Biochemist: What is the starting design, and how does it sit?

Structural biologist: It is an antibody Fv against a bacterial DUF2924 domain-containing protein. All structures are computed, and every binding verdict comes from a prediction, not a measurement.

Biochemist: The target sequence: MIETHQGRKMMTHSEAVRMVRGKRNAERRKVGNNTYAEILSDGSVGIMLHSTYVVKIHEDGTYTLNSGGWQTLTTKDRINQYSPRYVFQKNYEWFVKINDKPYPFLDGMVVS

The starting Fv: VH: EVQLQQSGPELVKPGASVKMSCKASGYTFTHYAIHWVKQKPGQGLEWIGYILPKVGLAKYNEKFKGKATLTSDKSSSTAYMELSSLASEDSAVYYCARFKNNGGFAYWGQGTLVTVSA VL: NIMMTQSPSSLAVSAGEKVTMSCKSSQSRKLKQNLKGSFAWYQQKPGQSPKLLIYWASKRDSGVPDRFTGSGSGTDFTLTISSVQAEDLAVYYCHQHLKGTTFGGGTKLEIK

Here is the predicted structure of the unmutated complex.
Amino acid sequence: MIETHQGRKMMTHSEAVRMVRGKRNAERRKVGNNTYAEILSDGSVGIMLHSTYVVKIHEDGTYTLNSGGWQTLTTKDRINQYSPRYVFQKNYEWFVKINDKPYPFLDGMVVS
Amino acid sequence: EVQLQQSGPELVKPGASVKMSCKASGYTFTHYAIHWVKQKPGQGLEWIGYILPKVGLAKYNEKFKGKATLTSDKSSSTAYMELSSLASEDSAVYYCARFKNNGGFAYWGQGTLVTVSA
Amino acid sequence: NIMMTQSPSSLAVSAGEKVTMSCKSSQSRKLKQNLKGSFAWYQQKPGQSPKLLIYWASKRDSGVPDRFTGSGSGTDFTLTISSVQAEDLAVYYCHQHLKGTTFGGGTKLEIK
Repeated sequence: MIETHQGRKMMTHSEAVRMVRGKRNAERRKVGNNTYAEILSDGSVGIMLHSTYVVKIHEDGTYTLNSGGWQTLTTKDRINQYSPRYVFQKNYEWFVKINDKPYPFLDGMVVS
Repeated sequence: EVQLQQSGPELVKPGASVKMSCKASGYTFTHYAIHWVKQKPGQGLEWIGYILPKVGLAKYNEKFKGKATLTSDKSSSTAYMELSSLASEDSAVYYCARFKNNGGFAYWGQGTLVTVSA
Repeated sequence: NIMMTQSPSSLAVSAGEKVTMSCKSSQSRKLKQNLKGSFAWYQQKPGQSPKLLIYWASKRDSGVPDRFTGSGSGTDFTLTISSVQAEDLAVYYCHQHLKGTTFGGGTKLEIK
């Protein structure tokens, strides 16, 4: 399966900041099961699954992806909710689809 | 090229306030936070906080809440830090710095020396 | 919060020698997280601003010579200079930005 997020509208940094702050000016907000959005000390908005920031949303429109060493179905699902590029598994290895071409998934990779 | 140009040194008396600037160039100012870092003479680096120019949000190290106030002016691509109620422990060089998205502070200003003297 | 302890605090070596310095994080049991994706090393020469050397624990910033090698994961990190040169006279700082932003106390390197 080689599906991409091409053409899909992803949450921007400004939108993420507003969503996290809400009416109470919070710095952290639950966005799903074991999943929080947090305004981080590096200026990004991090999507935390359990204790791992699996996506960081940056002001310049880029995104940092990270499995934290946990390449599970849940982790992949949470990354795909916030990543502009589709993460998929083939032969027990993770890949990222960019312009219809698969690349190996690497923790810390930056996508747009 | 990315550059952060800071305002000149300040000599101030205890109890006063000082406001310093960090003028950014060579990139889209609203795309990156501007961070501030303190370094006392002969000592290490201490993070103060950041300002997000696009949304106008400041985040502070708890130690510096009430001491530092971070603002920015998008039209001049300039970030500001004001230090209030100055005391001798506030004598330091203050840097502004910017992250690169995939790693740490890649860009630093030249620093602003603040000297608090009776 | 995450505290960073560097060792040694200072050392002096002859040009051409190998130098290894350490940075260890002090985390509570609840915050026991891998800092690799949020870990950096800086060089600060006398009278200058800090300069980024290594990010993501092991990736060299642009223009950083190959003699600088970062390694480690989890809570323990190492900066190695394989053949020290006179221009490497500096204080070296480690830095984490996962939870807050914390710098180590520095390792001062002198060349004899």

Structural biologist: Numbering is sequential along each chain. Binder residues are marked HC (heavy chain) or LC (light chain); unmarked ones are the target's. CDR-H1 meets the Glu59–Asp60 loop, CDR-H2 reaches the helix bearing His13 and Arg21, and both chains close around the Ser41–Asp42 loop.

Biochemist: What happens with lysine in place of HC His31, phenylalanine in place of HC Tyr32 and glutamate in place of HC Lys59?

Structural biologist: Predicted affinity is far lower than at the start, and no reliable pose emerges. HC His31 touches Asp60, HC Tyr32 hydrogen-bonds to it, and HC Lys59 pairs with Glu27. Removing the hydroxyl and reversing the charge could both hurt, but neither is isolated.

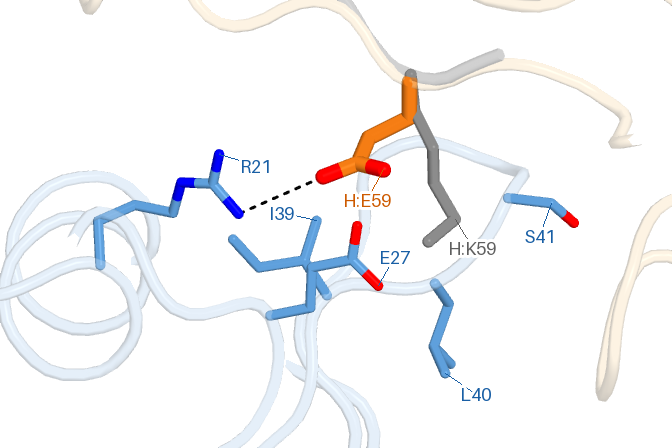
Glutamate in place of HC Lys59 near Glu27, Leu40 and Ser41, with the old side chain gray, the new orange and target residues blue. These views use one predicted model apiece and draw its polar contacts as dashes; the text counts only contacts that most of the models share.

Biochemist: And valine in place of LC Trp56?

Structural biologist: Predicted affinity is lower. The indole lies against Asp107 and Gly108, whereas valine, presumably too short, makes no lasting contact.

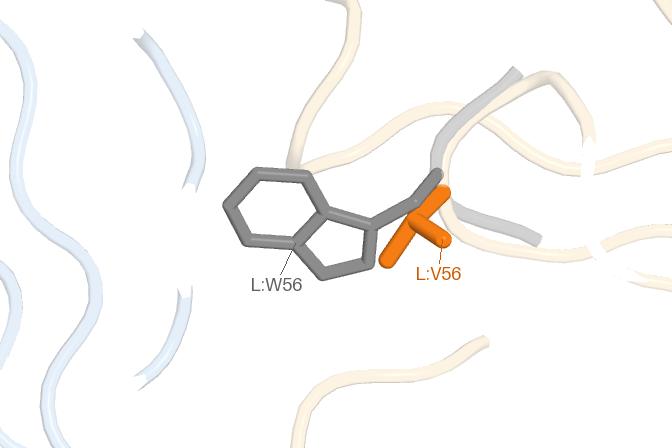
Valine in place of LC Trp56, the old binder overlaid on the new pose, with no target residue close enough to draw.

Biochemist: Tyrosine in place of HC His31, tryptophan in place of HC Leu57 and aspartate in place of LC Ser38?

Structural biologist: Predicted affinity is about the same, so the starting design stays the running best. Tyrosine still touches Asp60, tryptophan adds Glu27 to leucine's Arg21 and Ile39, and aspartate turns a glancing contact with Lys56 into a salt bridge. The added contacts bring no net gain.

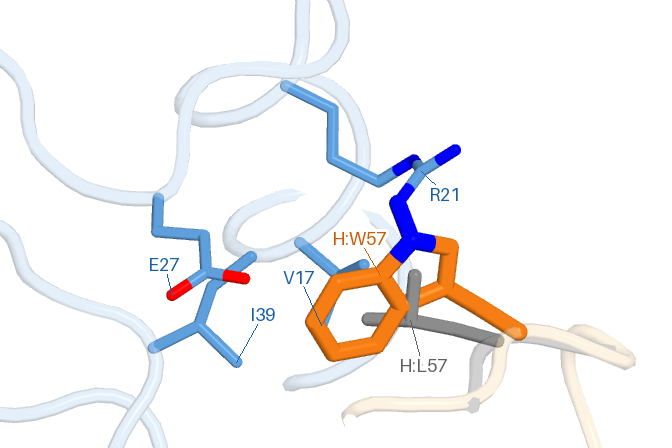
Tryptophan in place of HC Leu57, beside Arg21, Glu27 and Ile39.

Biochemist: Glycine in place of HC Tyr50, tyrosine in place of HC Leu57 and proline in place of HC Asn101?

Structural biologist: This variant has far lower predicted affinity and no trustworthy pose. Glycine removes a tyrosine that bonds to the Leu40 backbone and covers Ser41 and Gly43, while proline cannot make asparagine's bonds to Asp60 and Thr62. Their effects cannot be separated from the bulkier ring facing Arg21.

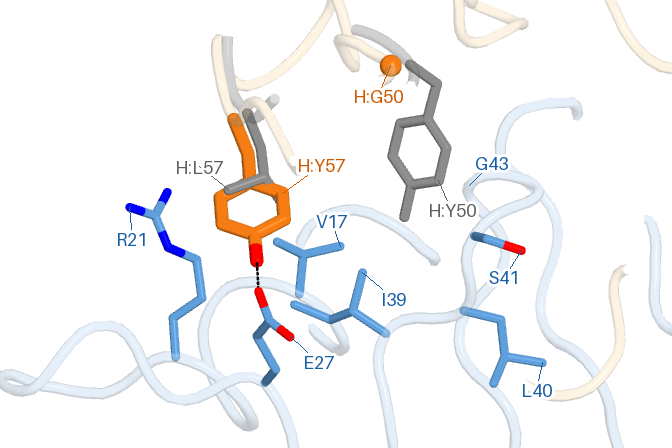
Tyrosine in place of HC Leu57 and glycine in place of HC Tyr50, near Arg21, Leu40, Ser41 and Gly43.

Biochemist: What about threonine in place of HC Asn101?

Structural biologist: Predicted affinity is higher, making this the running best. Threonine keeps the Asp60 hydrogen bond and trades Thr62 for contact with His58, while neighbouring HC Asn102 gains bonds to Thr64 and the Gly108 backbone. The compact, branched side chain may seat CDR-H3 better.

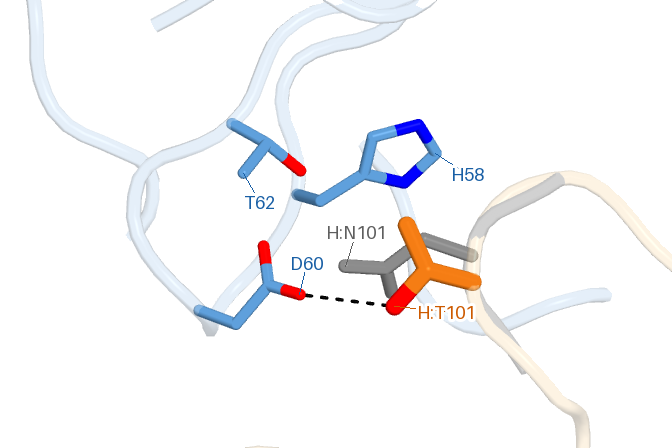
Threonine in place of HC Asn101, with His58, Asp60 and Thr62.

Biochemist: On that background, arginine in place of LC Gly37?

Structural biologist: It gives lower predicted affinity. Glycine only grazes Lys56; arginine reaches Asp107 and Gly108, bonding to the Asp107 backbone. But LC Trp56 loses its Asp107 contact, so arginine may be competing for an occupied patch.

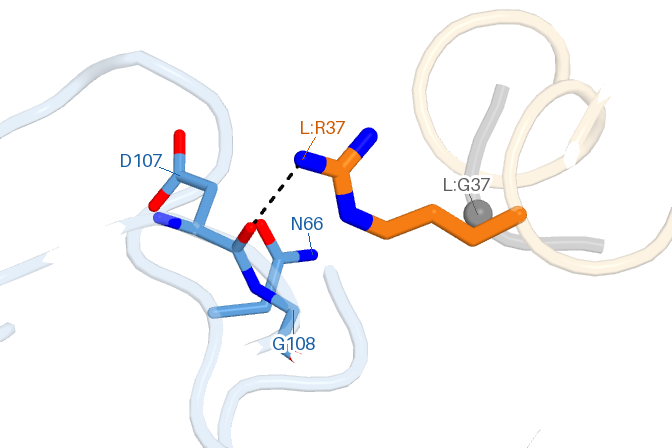
Arginine in place of LC Gly37, with Asn66, Asp107 and Gly108.

Biochemist: Leucine in place of HC Val55, valine in place of LC Gly100 and serine in place of LC Thr101?

Structural biologist: Predicted affinity is much higher, and all three mutations join the running best. Leucine meets Val17 instead of Ser14, a natural hydrophobic pairing. LC Val100 loses glycine's backbone bond to Ser41, but LC Ser101 keeps threonine's bond there. LC Leu98 gains a backbone bond to Ser41, and LC Ser38 bonds to Lys56. The credit belongs to the set.

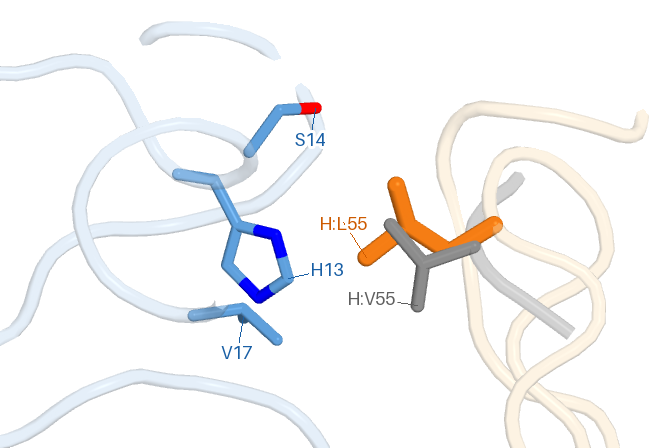
Leucine in place of HC Val55, facing His13, Ser14 and Val17.

Biochemist: Lysine in place of HC His35, aspartate in place of LC Trp56 and arginine in place of LC His97?

Structural biologist: Together they leave predicted affinity far lower. Lysine gives up histidine's contact with Asp42, and aspartate abandons the tryptophan's patch of Asn66, Asp107 and Gly108. Arginine keeps a backbone bond to Ser41 and forms a salt bridge with Asp42, but sits near the like-charged Lys56.

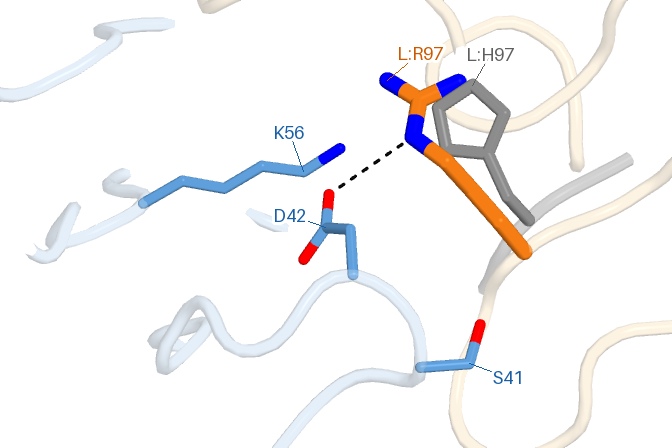
Arginine in place of LC His97, with Ser41, Asp42 and Lys56.

Biochemist: Aspartate in place of LC Ser101?

Structural biologist: Predicted affinity is lower, although the Ser41 hydrogen bond survives. New bonds form to the Ser41 backbone, but HC His35 loses Asp42, HC Trp47 loses Ser41 and HC Leu52 loses His13. A carboxylate may unsettle the fit around this already acidic loop.

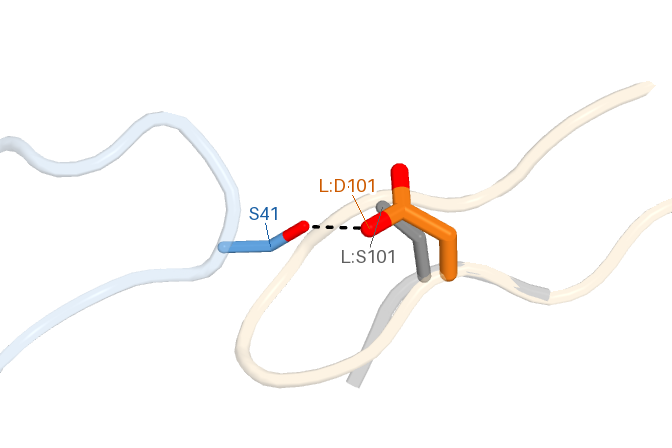
Aspartate in place of LC Ser101, beside Ser41.

Biochemist: Methionine in place of HC Tyr50, serine in place of HC Thr101 and asparagine in place of LC Lys99?

Structural biologist: Here predicted affinity is lower than for the running best. Methionine keeps only the Ser41 contact, and serine holds Asp60 but loses His58. Asparagine exchanges the Glu38 salt bridge for bonds to Ser41 and Asp42. HC His31 and HC Tyr32 also let go of Asp60, so the losses are widespread.

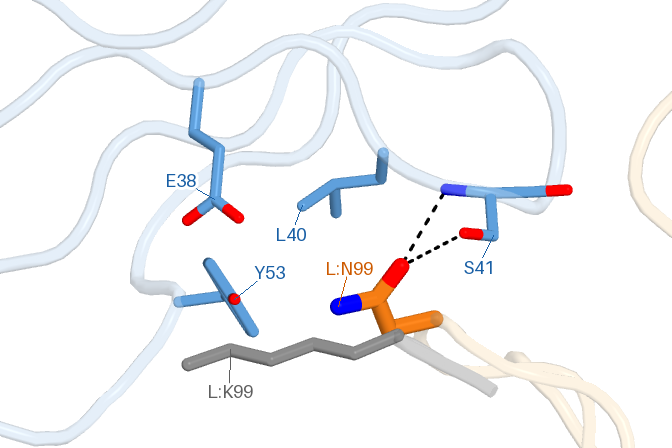
Asparagine in place of LC Lys99, the old binder overlaid on the new pose, near Glu38, Leu40 and Ser41.

Biochemist: Tyrosine in place of HC Leu55?

Structural biologist: The result is lower predicted affinity. Tyrosine keeps Val17, adds Ser14 and hydrogen-bonds to His13, yet HC His35, HC Trp47 and HC Tyr50 lose contacts along Ser41 to Gly43. The larger ring may shift the binder away from its central fit.

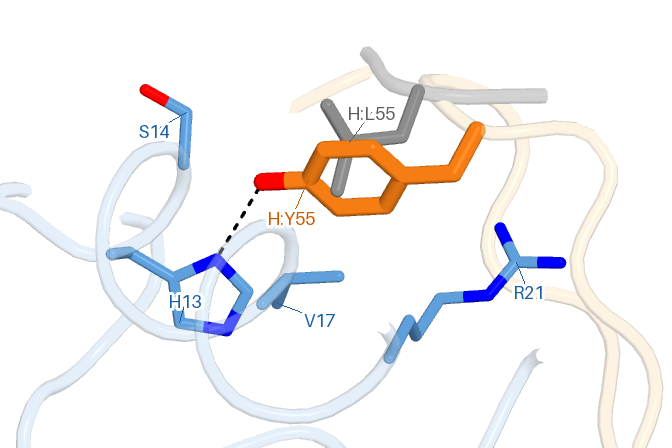
Tyrosine in place of HC Leu55, with His13, Ser14 and Val17.

Biochemist: Methionine in place of HC Leu57, leucine in place of HC Phe99 and threonine in place of HC Asn102?

Structural biologist: Predicted affinity comes out lower. The first two retain their respective contacts with Arg21 and Asp42. Threonine loses the bonds to Thr64 and Gly108 and only skims Val110, while LC Ser38 and LC Ser101 lose their hydrogen bonds too. No single cause is isolated.

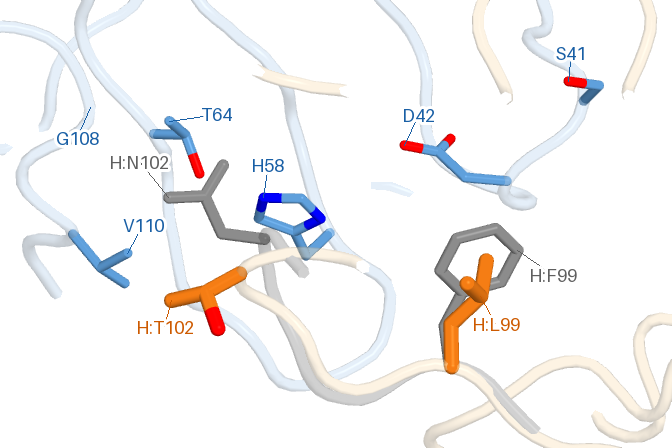
Threonine in place of HC Asn102 and leucine in place of HC Phe99, with Asp42, Thr64, Gly108 and Val110.

Biochemist: Methionine in place of HC Leu55, threonine in place of LC Val100 and aspartate in place of LC Ser101?

Structural biologist: This combination has lower predicted affinity. The mutated positions keep their contacts with Val17 and Ser41, but HC Tyr50 loses its Leu40 bond. HC His35 and HC Trp47 slip as they do with the aspartate alone, making it the likeliest contributor.

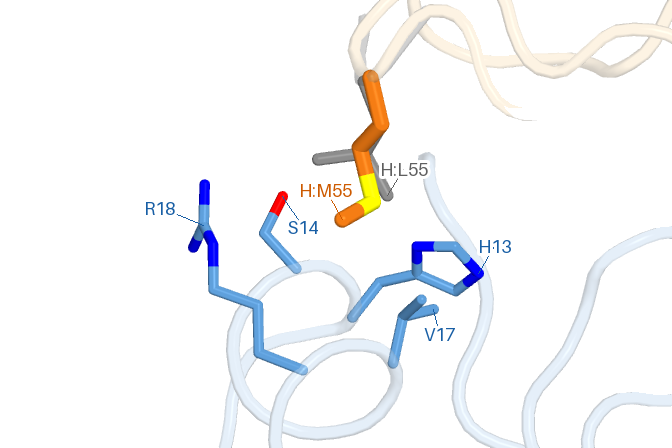
Methionine in place of HC Leu55, near Ser14, Val17 and Arg18.

Biochemist: Glycine in place of HC Asn102?

Structural biologist: Predicted affinity is essentially unchanged, and asparagine stays. Glycine forfeits the Thr64 and Gly108 bonds and merely brushes His58 and Thr64. Those bonds therefore seem dispensable, and probably explain neither the gain with HC Thr101 nor the loss in the variant carrying HC Thr102.

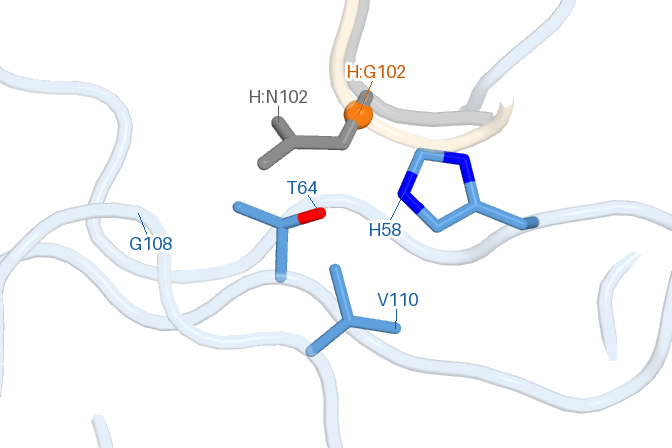
Glycine in place of HC Asn102, with His58, Thr64, Gly108 and Val110.

Biochemist: Valine in place of HC Tyr50?

Structural biologist: Predicted affinity is much lower. Valine hardly reaches Ser41 and loses both Gly43 and the Leu40 backbone bond. Together with the glycine and methionine variants, this suggests that the site needs tyrosine's reach and hydroxyl.

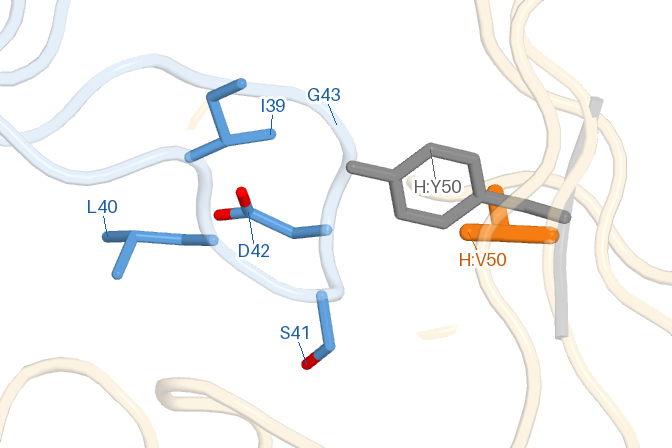
Valine in place of HC Tyr50, beside Leu40, Ser41 and Gly43.

Biochemist: Asparagine in place of HC His31, aspartate in place of LC Gln33 and arginine in place of LC Lys99?

Structural biologist: With higher predicted affinity, this becomes the running best. Asparagine keeps the Asp60 contact and adds a backbone bond to it. Aspartate drops glutamine's contact with Ser51, but LC Lys30 now bonds there. Arginine, like lysine, pairs with Glu38 despite nearby Arg28. HC Lys54 also gains a bond to the Glu59 backbone. Better-seated loops may explain the gain, though no mutation is isolated.

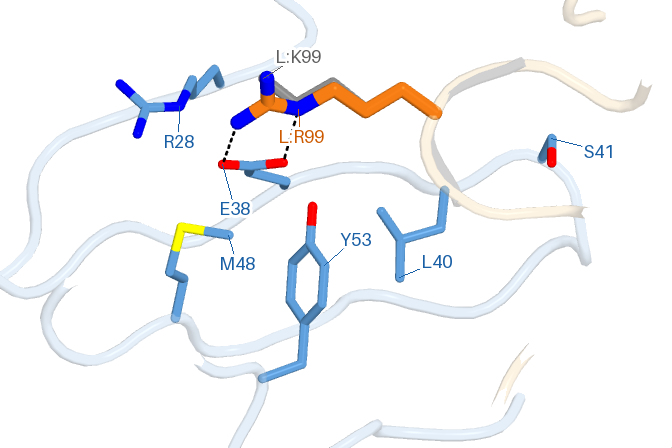
Arginine in place of LC Lys99, with Arg28 and Glu38.

Biochemist: Valine in place of HC Thr30, methionine in place of HC Leu57 and threonine in place of LC Val100?

Structural biologist: Predicted affinity stays about level, so the running best stands. HC position 30 still only grazes Glu59, methionine keeps the Arg21 contact, and threonine gains a backbone bond to Ser41. These positions appear tolerant.

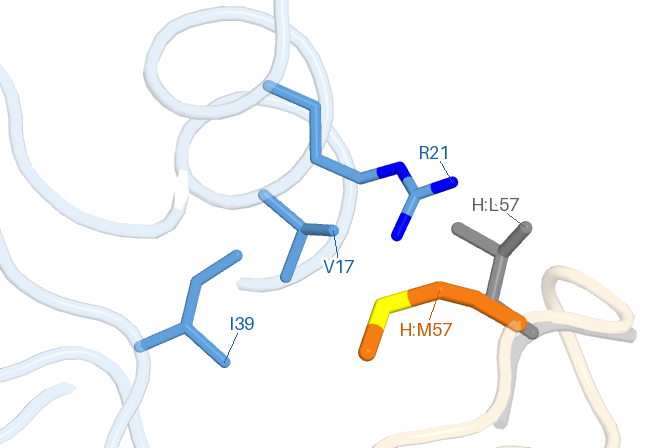
Methionine in place of HC Leu57, with Val17, Arg21 and Ile39.

Biochemist: Which design is best overall?

Structural biologist: The one combining HC Asn31, HC Leu55 and HC Thr101 with LC Asp33, LC Arg99, LC Val100 and LC Ser101. Its predicted affinity is far higher than at the start, and its interface is confidently modelled.

Its sequence: VH: EVQLQQSGPELVKPGASVKMSCKASGYTFTNYAIHWVKQKPGQGLEWIGYILPKLGLAKYNEKFKGKATLTSDKSSSTAYMELSSLASEDSAVYYCARFKTNGGFAYWGQGTLVTVSA VL: NIMMTQSPSSLAVSAGEKVTMSCKSSQSRKLKDNLKGSFAWYQQKPGQSPKLLIYWASKRDSGVPDRFTGSGSGTDFTLTISSVQAEDLAVYYCHQHLRVSTFGGGTKLEIK

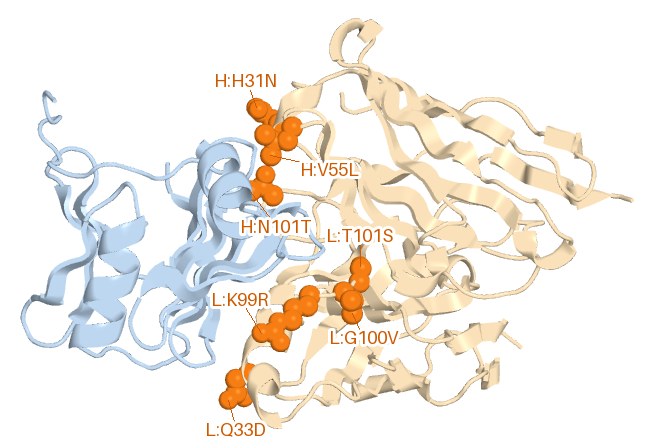
The final complex, target pale blue and binder pale orange, with side chains that differ from the start as orange spheres.

Biochemist: So what does this target want from a binder?

Structural biologist: The predictions favor a close fit around Leu40 to Gly43, with tyrosine at HC 50 supported by HC His35 and HC Trp47, and a small neutral side chain at LC 101. They favor tryptophan at LC 56 against Asp107 and Gly108, threonine at HC 101 by His58 and Asp60, and a medium aliphatic residue at HC 55 against Val17. The best design also holds Asp60 through HC Asn31 and HC Tyr32, and offers positive charges to Glu27 and Glu38 from HC 59 and LC 99, though these are never varied alone.

The predictions disfavor shrinking HC Tyr50 or LC Trp56, and placing aspartate at LC 101, tyrosine at HC 55 or arginine at LC 37. A new hydrogen bond seems a poor bargain when it disturbs contacts already in place.